Interviewer: A tryptophan sits in a strand of this site, near a loop carrying two adjacent aspartates. The target is a HutD-family protein from Sphingomonadaceae: MSVTQIIRAGDCPEVAWKNGGGTTREIAVFPPGASMDDFLWRLSMARVERAGAFSTFAGIDRVLAVLDGVLHLSGPALDVRLGGASAPYAFDGSAAVTGEPVDGPVLDLNAMGRRGACHIVMQRLRAGDVAPSRGAGFLVALEAQQLGNSMLERWDCARMDGPLHVMGPSILVQFVQGV

The starting antibody Fv is: VH: QVQLPESGPRLVKPSETLSLTCSVSGESIISEDLIITWIRQHPGKGLEWIGNIFGNLYSVYSPSLKTRLTISIDTSKNQFYLRLNSATAADTAVYYCARMSVGENTSGGYYRLMTVWGQGTTVTVSS VL: DIVMTQSPLSLPVTPGEPASISCRSSQSLLDSDGNTRLDWYLQKPGQSPQLLIYLVSNRLSGVPDRFSGSGSGTYFTLKISRVEAEDVGVYYCMQNRLFQYTFGQGTKVEIK

Co-folded model of the target and the binder:
Amino acid sequence: MSVTQIIRAGDCPEVAWKNGGGTTREIAVFPPGASMDDFLWRLSMARVERAGAFSTFAGIDRVLAVLDGVLHLSGPALDVRLGGASAPYAFDGSAAVTGEPVDGPVLDLNAMGRRGACHIVMQRLRAGDVAPSRGAGFLVALEAQQLGNSMLERWDCARMDGPLHVMGPSILVQFVQGV
Amino acid sequence: QVQLPESGPRLVKPSETLSLTCSVSGESIISEDLIITWIRQHPGKGLEWIGNIFGNLYSVYSPSLKTRLTISIDTSKNQFYLRLNSATAADTAVYYCARMSVGENTSGGYYRLMTVWGQGTTVTVSS
Amino acid sequence: DIVMTQSPLSLPVTPGEPASISCRSSQSLLDSDGNTRLDWYLQKPGQSPQLLIYLVSNRLSGVPDRFSGSGSGTYFTLKISRVEAEDVGVYYCMQNRLFQYTFGQGTKVEIK
Repeated sequence: MSVTQIIRAGDCPEVAWKNGGGTTREIAVFPPGASMDDFLWRLSMARVERAGAFSTFAGIDRVLAVLDGVLHLSGPALDVRLGGASAPYAFDGSAAVTGEPVDGPVLDLNAMGRRGACHIVMQRLRAGDVAPSRGAGFLVALEAQQLGNSMLERWDCARMDGPLHVMGPSILVQFVQGV
Repeated sequence: QVQLPESGPRLVKPSETLSLTCSVSGESIISEDLIITWIRQHPGKGLEWIGNIFGNLYSVYSPSLKTRLTISIDTSKNQFYLRLNSATAADTAVYYCARMSVGENTSGGYYRLMTVWGQGTTVTVSS
Repeated sequence: DIVMTQSPLSLPVTPGEPASISCRSSQSLLDSDGNTRLDWYLQKPGQSPQLLIYLVSNRLSGVPDRFSGSGSGTYFTLKISRVEAEDVGVYYCMQNRLFQYTFGQGTKVEIK
């Protein structure tokens, strides 16, 4: 079996941000029990409801994809608008970044990796694609879709343990040691 | 009980590679959640963390050693390896491996503890 | 990196008397998840280190209740209420909030 775990989005607790501008759901963290200070990698979804500064993370690379809505990311070193069709966007976790939802709340997918321990691959896939298996890999369903003998609902994630034939629009996330 | 004996040459010449093995016995834990930590102790000095390996995929190294240090695993042999290139007399130490355990405290938080240690192996770097 | 400083470095004690060891960190050990990541180890003569106390004040199973830990932020204390001969050795505090994990210099406890 090419999947070791199904992670239902509805089963992930939402944690409000201190500034009140949104919430975060932790999908997975490594190693188990790691804090925001010593994780090697982390996958999360965030609901952004108001403009606000993103938390900064020294020594961490980030890749962000918008799942729903349009998010304006701005700061001294960047100014981009990201929607559901945009390529995943990579940036330094220490960067000063403000996120502003454009025309309603935004749901985004965040992958974070400790520089020097791993690097992040994030890419959008379509039905018919084969998702390769490298490092710690996840498939995030953008629509309800079959996965082997299981059904993923929208935003559900599968922890991969081998290549997968993708049955609907999805995002592949991989945390890979070295290159 | 889990045991973590370290082994390897006790004498290493300068500029050569210091190579050590940590063998896991007692209970076989071959999984991505196994965490092995390497610690060293210079003669008459305190303890120095030098690196971790997390499962069979990820390693983290002390910044002072990262350019010379490799920590790896052979899951078929239940063994972990430490290799320190370009050894100098300053690398003379007792080297320990330890298993890092993860648990949940009564507050709902998590902790990572070195509860199982090997007996240590002394390595001397000398011509 | 986080520097850990212990005091005293040498602690001669009389059996049956209390002992106290302090540990100070160069940064707060309170992590973003609300845990204070300070542990205490004992290395008895000729032995590998052994964990005594984790997350400031939690005794590992099998550690006698004469050992207690306390502190917060950047200042921590290990106390032995009545020292026994088997308690001799070098005591280390360690932080595991941030990589690189760091130990204090050690406090050598020995019988007078």

How should we read the results?

Designer: All structures and binding outcomes here are computed, and none has been measured. HC and LC mark the antibody's heavy and light chains, each numbered sequentially; residues without a chain label are the target's. Each variant is built on and compared with the reference, the best design so far.

Interviewer: What does LC D31S do?

Designer: LC Asp31, in CDR-L1, rests against target Ser35. The variant underperforms in silico and has no reliable pose. Serine is shorter and uncharged, so either reach or charge may matter here.

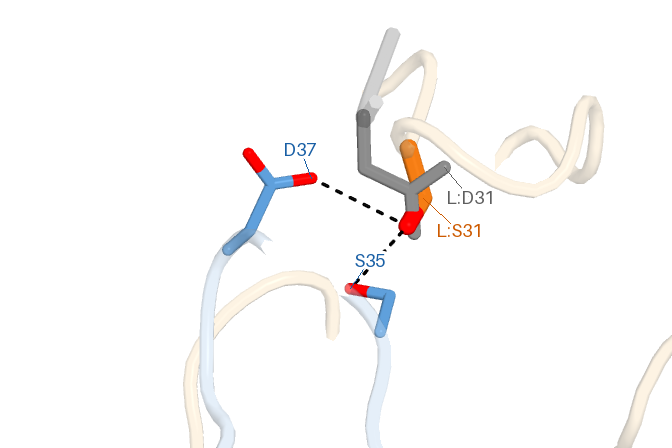
LC D31S near target Ser35 and Asp37, with the old side chain gray, the new one orange and target residues blue. The close-ups each come from a single predicted structure, whose polar contacts are dashed; the text follows the consensus of the predictions, so the two can differ.

Interviewer: And HC L57Q with LC S32E?

Designer: HC Leu57 grazes Gln177, while LC Ser32 lies against Met36, hydrogen-bonds to its backbone and uses its own backbone to bond with Asp37. The pair is expected to reduce affinity sharply. No dependable pose emerges. Glutamate might crowd the loop or repel Asp37, but neither edit is tested alone.

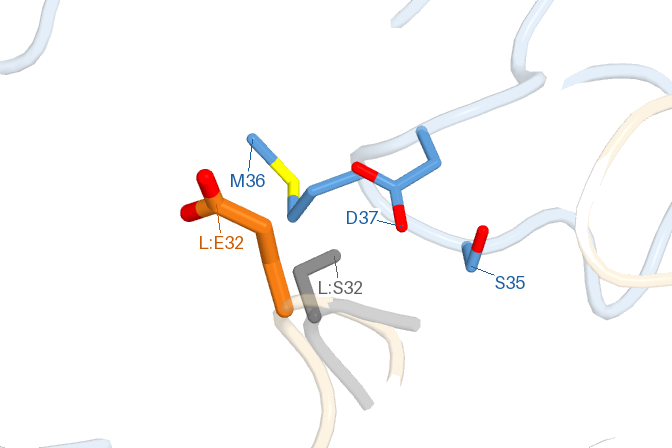
LC S32E beside target Ser35, Met36 and Asp37.

Interviewer: What about HC Y58W/R112Y?

Designer: HC Tyr58, in CDR-H2, nestles among Phe30, Leu40, Trp41, Cys118, Phe175 and Gln177. It hydrogen-bonds to Trp41, to the backbones of Ala136 and Phe175, and through its own backbone to Gln177. HC Arg112 bonds to the Gly33 backbone and pairs with Asp38. Replacing both is predicted to destabilize the complex severely, leaving the pose uncertain. Tryptophan is bulkier and lacks the hydroxyl, so it may fit that pocket poorly.

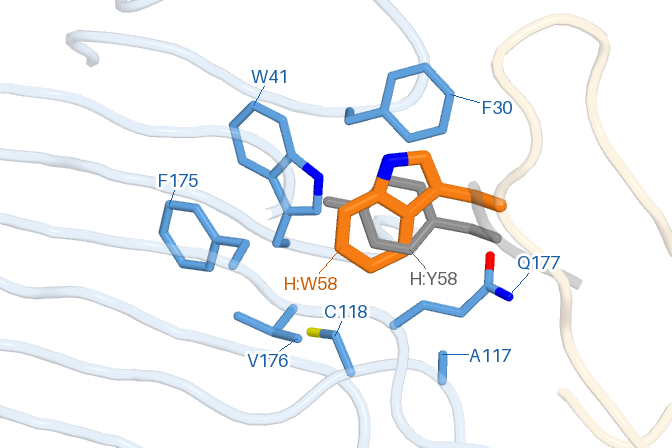
HC Y58W among target Phe30, Trp41, Cys118, Phe175 and Gln177.

Interviewer: How does HC Y110D fare with LC R37L?

Designer: HC Tyr110, in CDR-H3, leans on Gly33, and LC Arg37 brushes Gly33 and Ser35. This variant is far inferior by the score, without a trustworthy pose. Both edits make the antibody more negative near an acidic loop, which could be the trouble.

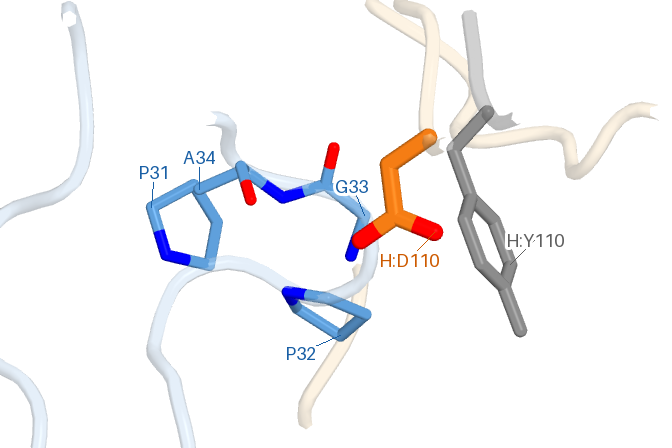
HC Y110D, overlaid on the reference pose, near target Pro31, Pro32, Gly33 and Ala34.

Interviewer: What happens with LC R97H?

Designer: LC Arg97, in CDR-L3, forms a salt bridge with Asp37. The edit is expected to reduce affinity. Its contacts are unresolved, but a shorter, mostly neutral histidine probably cannot maintain that bridge.

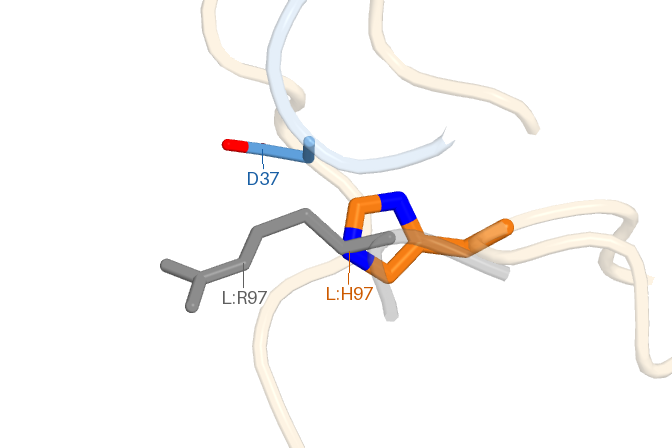
LC R97H next to target Asp37.

Interviewer: And HC V102H with LC S32I?

Designer: HC Val102 only skims Pro32; LC Ser32 has its hydrogen bonds to Met36 and Asp37. Together the edits underperform badly in silico, with no settled pose. Isoleucine, like glutamate, is larger than serine, so space may be tight, though the histidine could also be responsible.

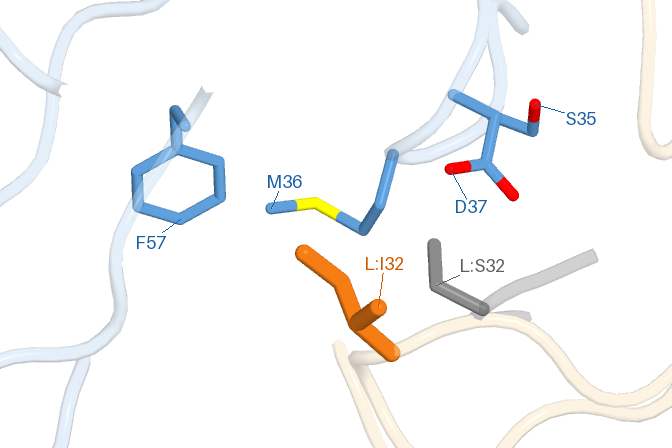
LC S32I near target Ser35, Met36, Asp37 and Phe57.

Interviewer: What does LC L98T bring?

Designer: LC Leu98 sits against Asp37. Threonine is inferior by the score and yields no credible pose. Being smaller and more polar, it may cover that part of the loop less well.

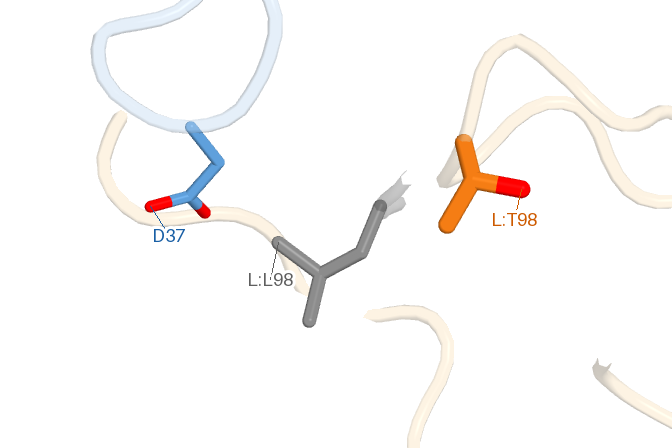
LC L98T beside target Asp37.

Interviewer: What of HC Y58N/Y110F?

Designer: The first tyrosine fills the Trp41 pocket, and the second touches Gly33. The model predicts a strongly destabilized complex and cannot place the antibody with confidence. Asparagine gives up the ring that fills the pocket, a plausible cause, although the second edit also removes a hydroxyl.

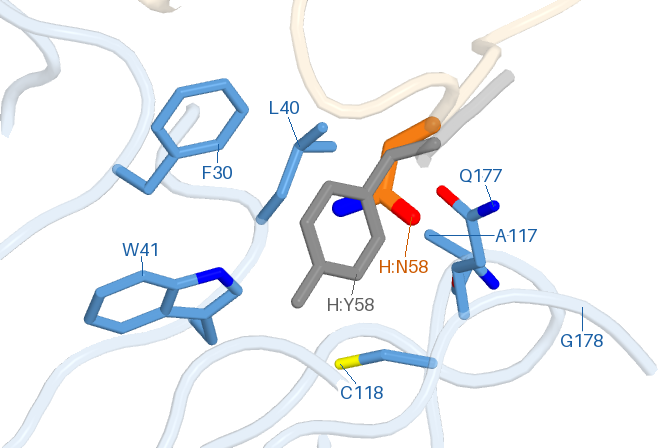
HC Y58N near target Phe30, Leu40, Trp41, Cys118 and Gln177.

Interviewer: And HC Y58W/R112L?

Designer: These again replace the pocket tyrosine and the arginine paired with Asp38. A large drop in affinity is expected, and the pose is unreliable. All the variants replacing HC Tyr58 fare poorly, which suggests a snug fit, but each carries another edit.

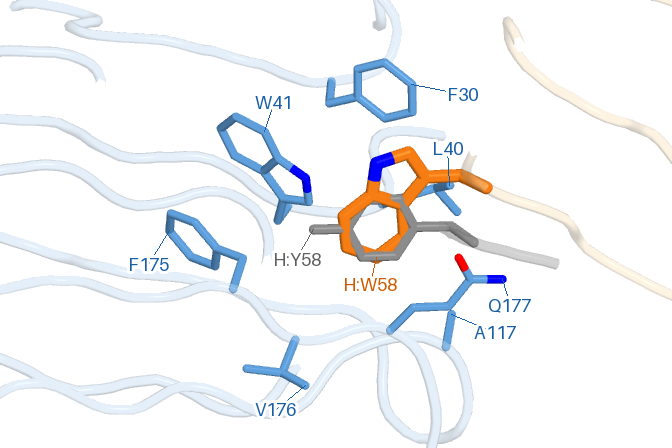
HC Y58W amid target Phe30, Leu40, Trp41, Phe175 and Gln177.

Interviewer: How about LC D33N?

Designer: LC Asp33 lies against Ser35. This variant outperforms the starting design in silico and becomes the reference. Asparagine keeps that contact and adds a hydrogen bond to the Gly33 backbone, while LC Arg37 gains a salt bridge with Asp38. The amide can donate a hydrogen bond where the carboxylate cannot, and removing the charge may free LC Arg37 to engage the target.

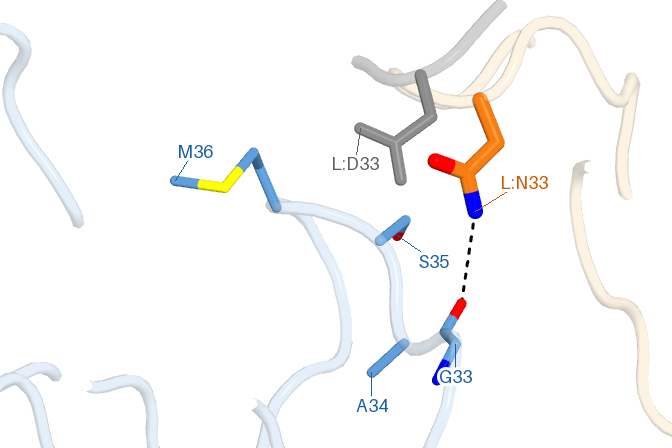
LC D33N alongside target Gly33, Ala34, Ser35 and Met36.

Interviewer: What comes of HC G109R/R112A?

Designer: HC Gly109 has no consistent target contact, and HC Arg112 still pairs with Asp38. The variant is far superior by the score, so both edits carry forward. HC Arg109 rests on Pro32, HC Ala112 makes no lasting contact, HC Tyr111 meets Pro31, and HC Tyr110 leaves Gly33. Perhaps the old bridge is dispensable with LC Arg37 serving Asp38, and CDR-H3 settles better against the prolines. Neither edit can be credited alone.

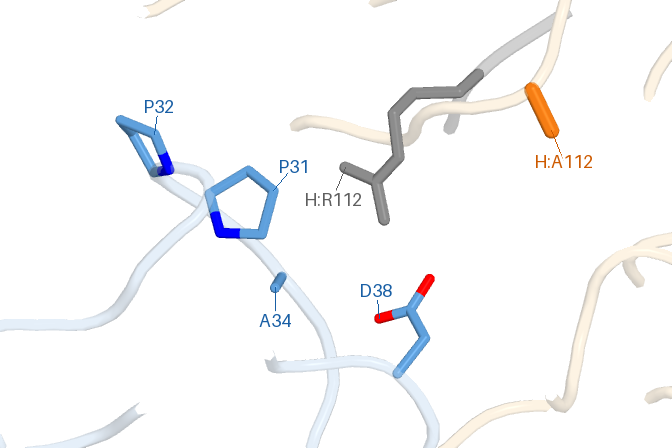
HC R112A near target Pro31, Pro32, Ala34 and Asp38.

Interviewer: What does LC R97V do?

Designer: In this reference, LC Arg97 both presses against Asp37 and forms a salt bridge with it. Valine is predicted to destabilize the complex greatly. It merely grazes Asp38, and the antibody shifts: HC Tyr58 loses Phe30 and its bond to Trp41, while HC Asp33 pairs with Arg159 and HC Ile35 meets Phe30 and Pro31. Taken with the histidine result, this suggests that a long, positive side chain helps hold the orientation.

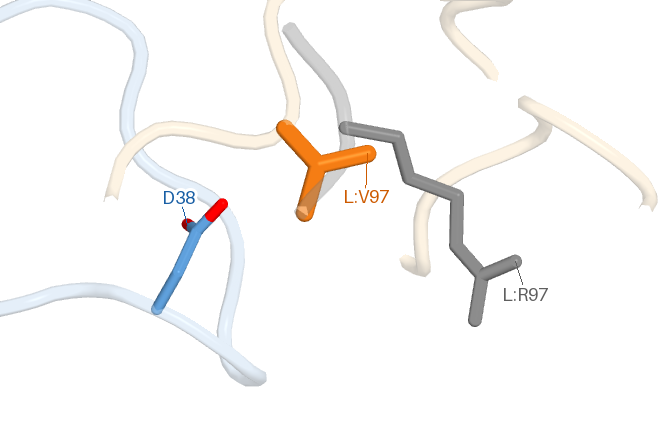
LC R97V near target Asp38, with the old binder overlaid on the new pose.

Interviewer: And LC F99T?

Designer: LC Phe99 spans Asp38, Leu40 and Arg114. Threonine underperforms by a wide margin in silico. Only a faint touch on Asp38 remains, and HC Tyr58 loses its bond to Trp41. The broad ring probably covers Leu40 and supports the neighboring pocket in a way threonine cannot.

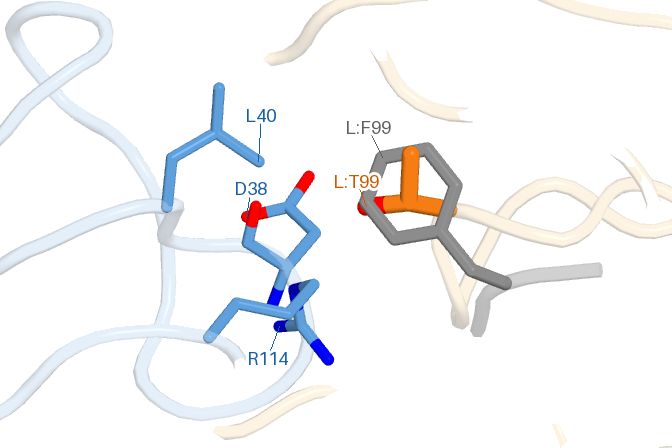
LC F99T facing target Asp38, Leu40 and Arg114.

Interviewer: What about LC N96M?

Designer: LC Asn96 has just a glancing contact with Asp38. The edit is expected to reduce affinity substantially. Methionine touches Asp38 just as lightly, yet the antibody shifts much as with LC R97V, again loosening HC Tyr58. The local contacts don't explain this; asparagine may help shape CDR-L3.

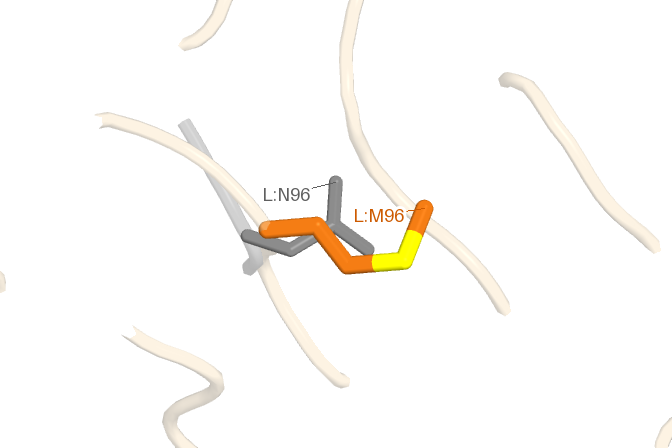
LC N96M, with the old binder overlaid on the new pose and no target residue close enough to draw.

Interviewer: And HC F54Y/G55A?

Designer: HC Phe54 lies across Phe30, Pro31 and Leu40, and HC Gly55 brushes Phe30. The pair is predicted to stabilize the complex and becomes the reference. Both positions keep their contacts. The backbone bond to Gln177 passes from HC Leu57 to HC Asn56, and HC Tyr110 regains Gly33 and takes over Pro31 from HC Tyr111. Alanine may stiffen CDR-H2 while tyrosine preserves the aromatic surface, but their contributions cannot be separated.

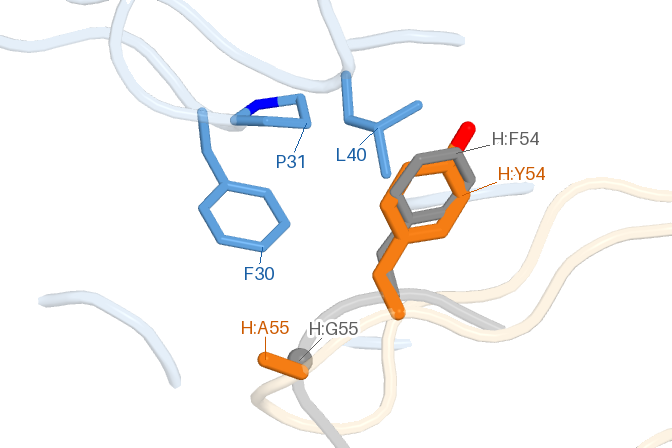
HC F54Y/G55A against target Phe30, Pro31 and Leu40.

Interviewer: Which design is best overall?

Designer: That last one, carrying LC D33N and HC F54Y/G55A/G109R/R112A. It far outperforms the start in silico, with a confidently modelled interface, although HC Arg109 is no longer among its main contacts. Its sequence is: VH: QVQLPESGPRLVKPSETLSLTCSVSGESIISEDLIITWIRQHPGKGLEWIGNIYANLYSVYSPSLKTRLTISIDTSKNQFYLRLNSATAADTAVYYCARMSVGENTSGRYYALMTVWGQGTTVTVSS VL: DIVMTQSPLSLPVTPGEPASISCRSSQSLLDSNGNTRLDWYLQKPGQSPQLLIYLVSNRLSGVPDRFSGSGSGTYFTLKISRVEAEDVGVYYCMQNRLFQYTFGQGTKVEIK

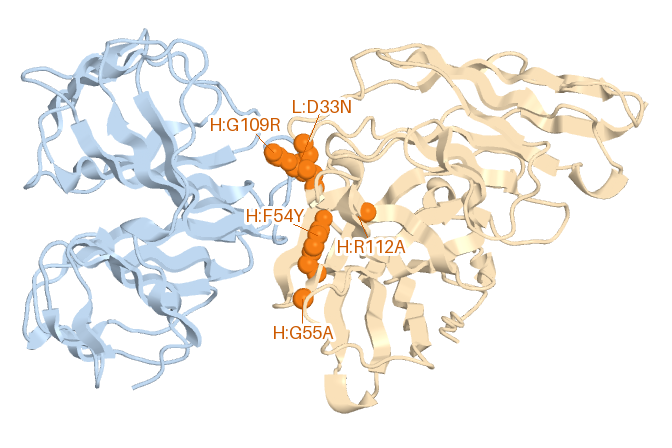
The final complex, with the target pale blue, the binder pale orange and side chains that differ from the start as orange spheres.

Interviewer: So what does this target want from a binder?

Designer: The predictions favor aromatic rings on the hydrophobic patch around Phe30, Leu40 and Trp41: HC Tyr58 in the pocket, with HC Tyr54 and LC Phe99 nearby. On the acidic loop they favor LC Arg97 at Asp37, LC Arg37 at Asp38, and small polar side chains, LC Ser32 and LC Asn33, bonding to the backbone. HC Tyr110 covers Pro31 and Gly33, while the HC Arg112 bridge appears expendable in this setting.

They argue against removing the charge of LC Arg97, shrinking LC Leu98 or LC Phe99, and assuming that a light contact makes LC Asn96 free to change. Stripping acidic residues is no general rule either, since LC Asp31 is preferred to serine. Replacing HC Tyr58 or enlarging LC Ser32 also looks risky, though that evidence comes only from paired edits.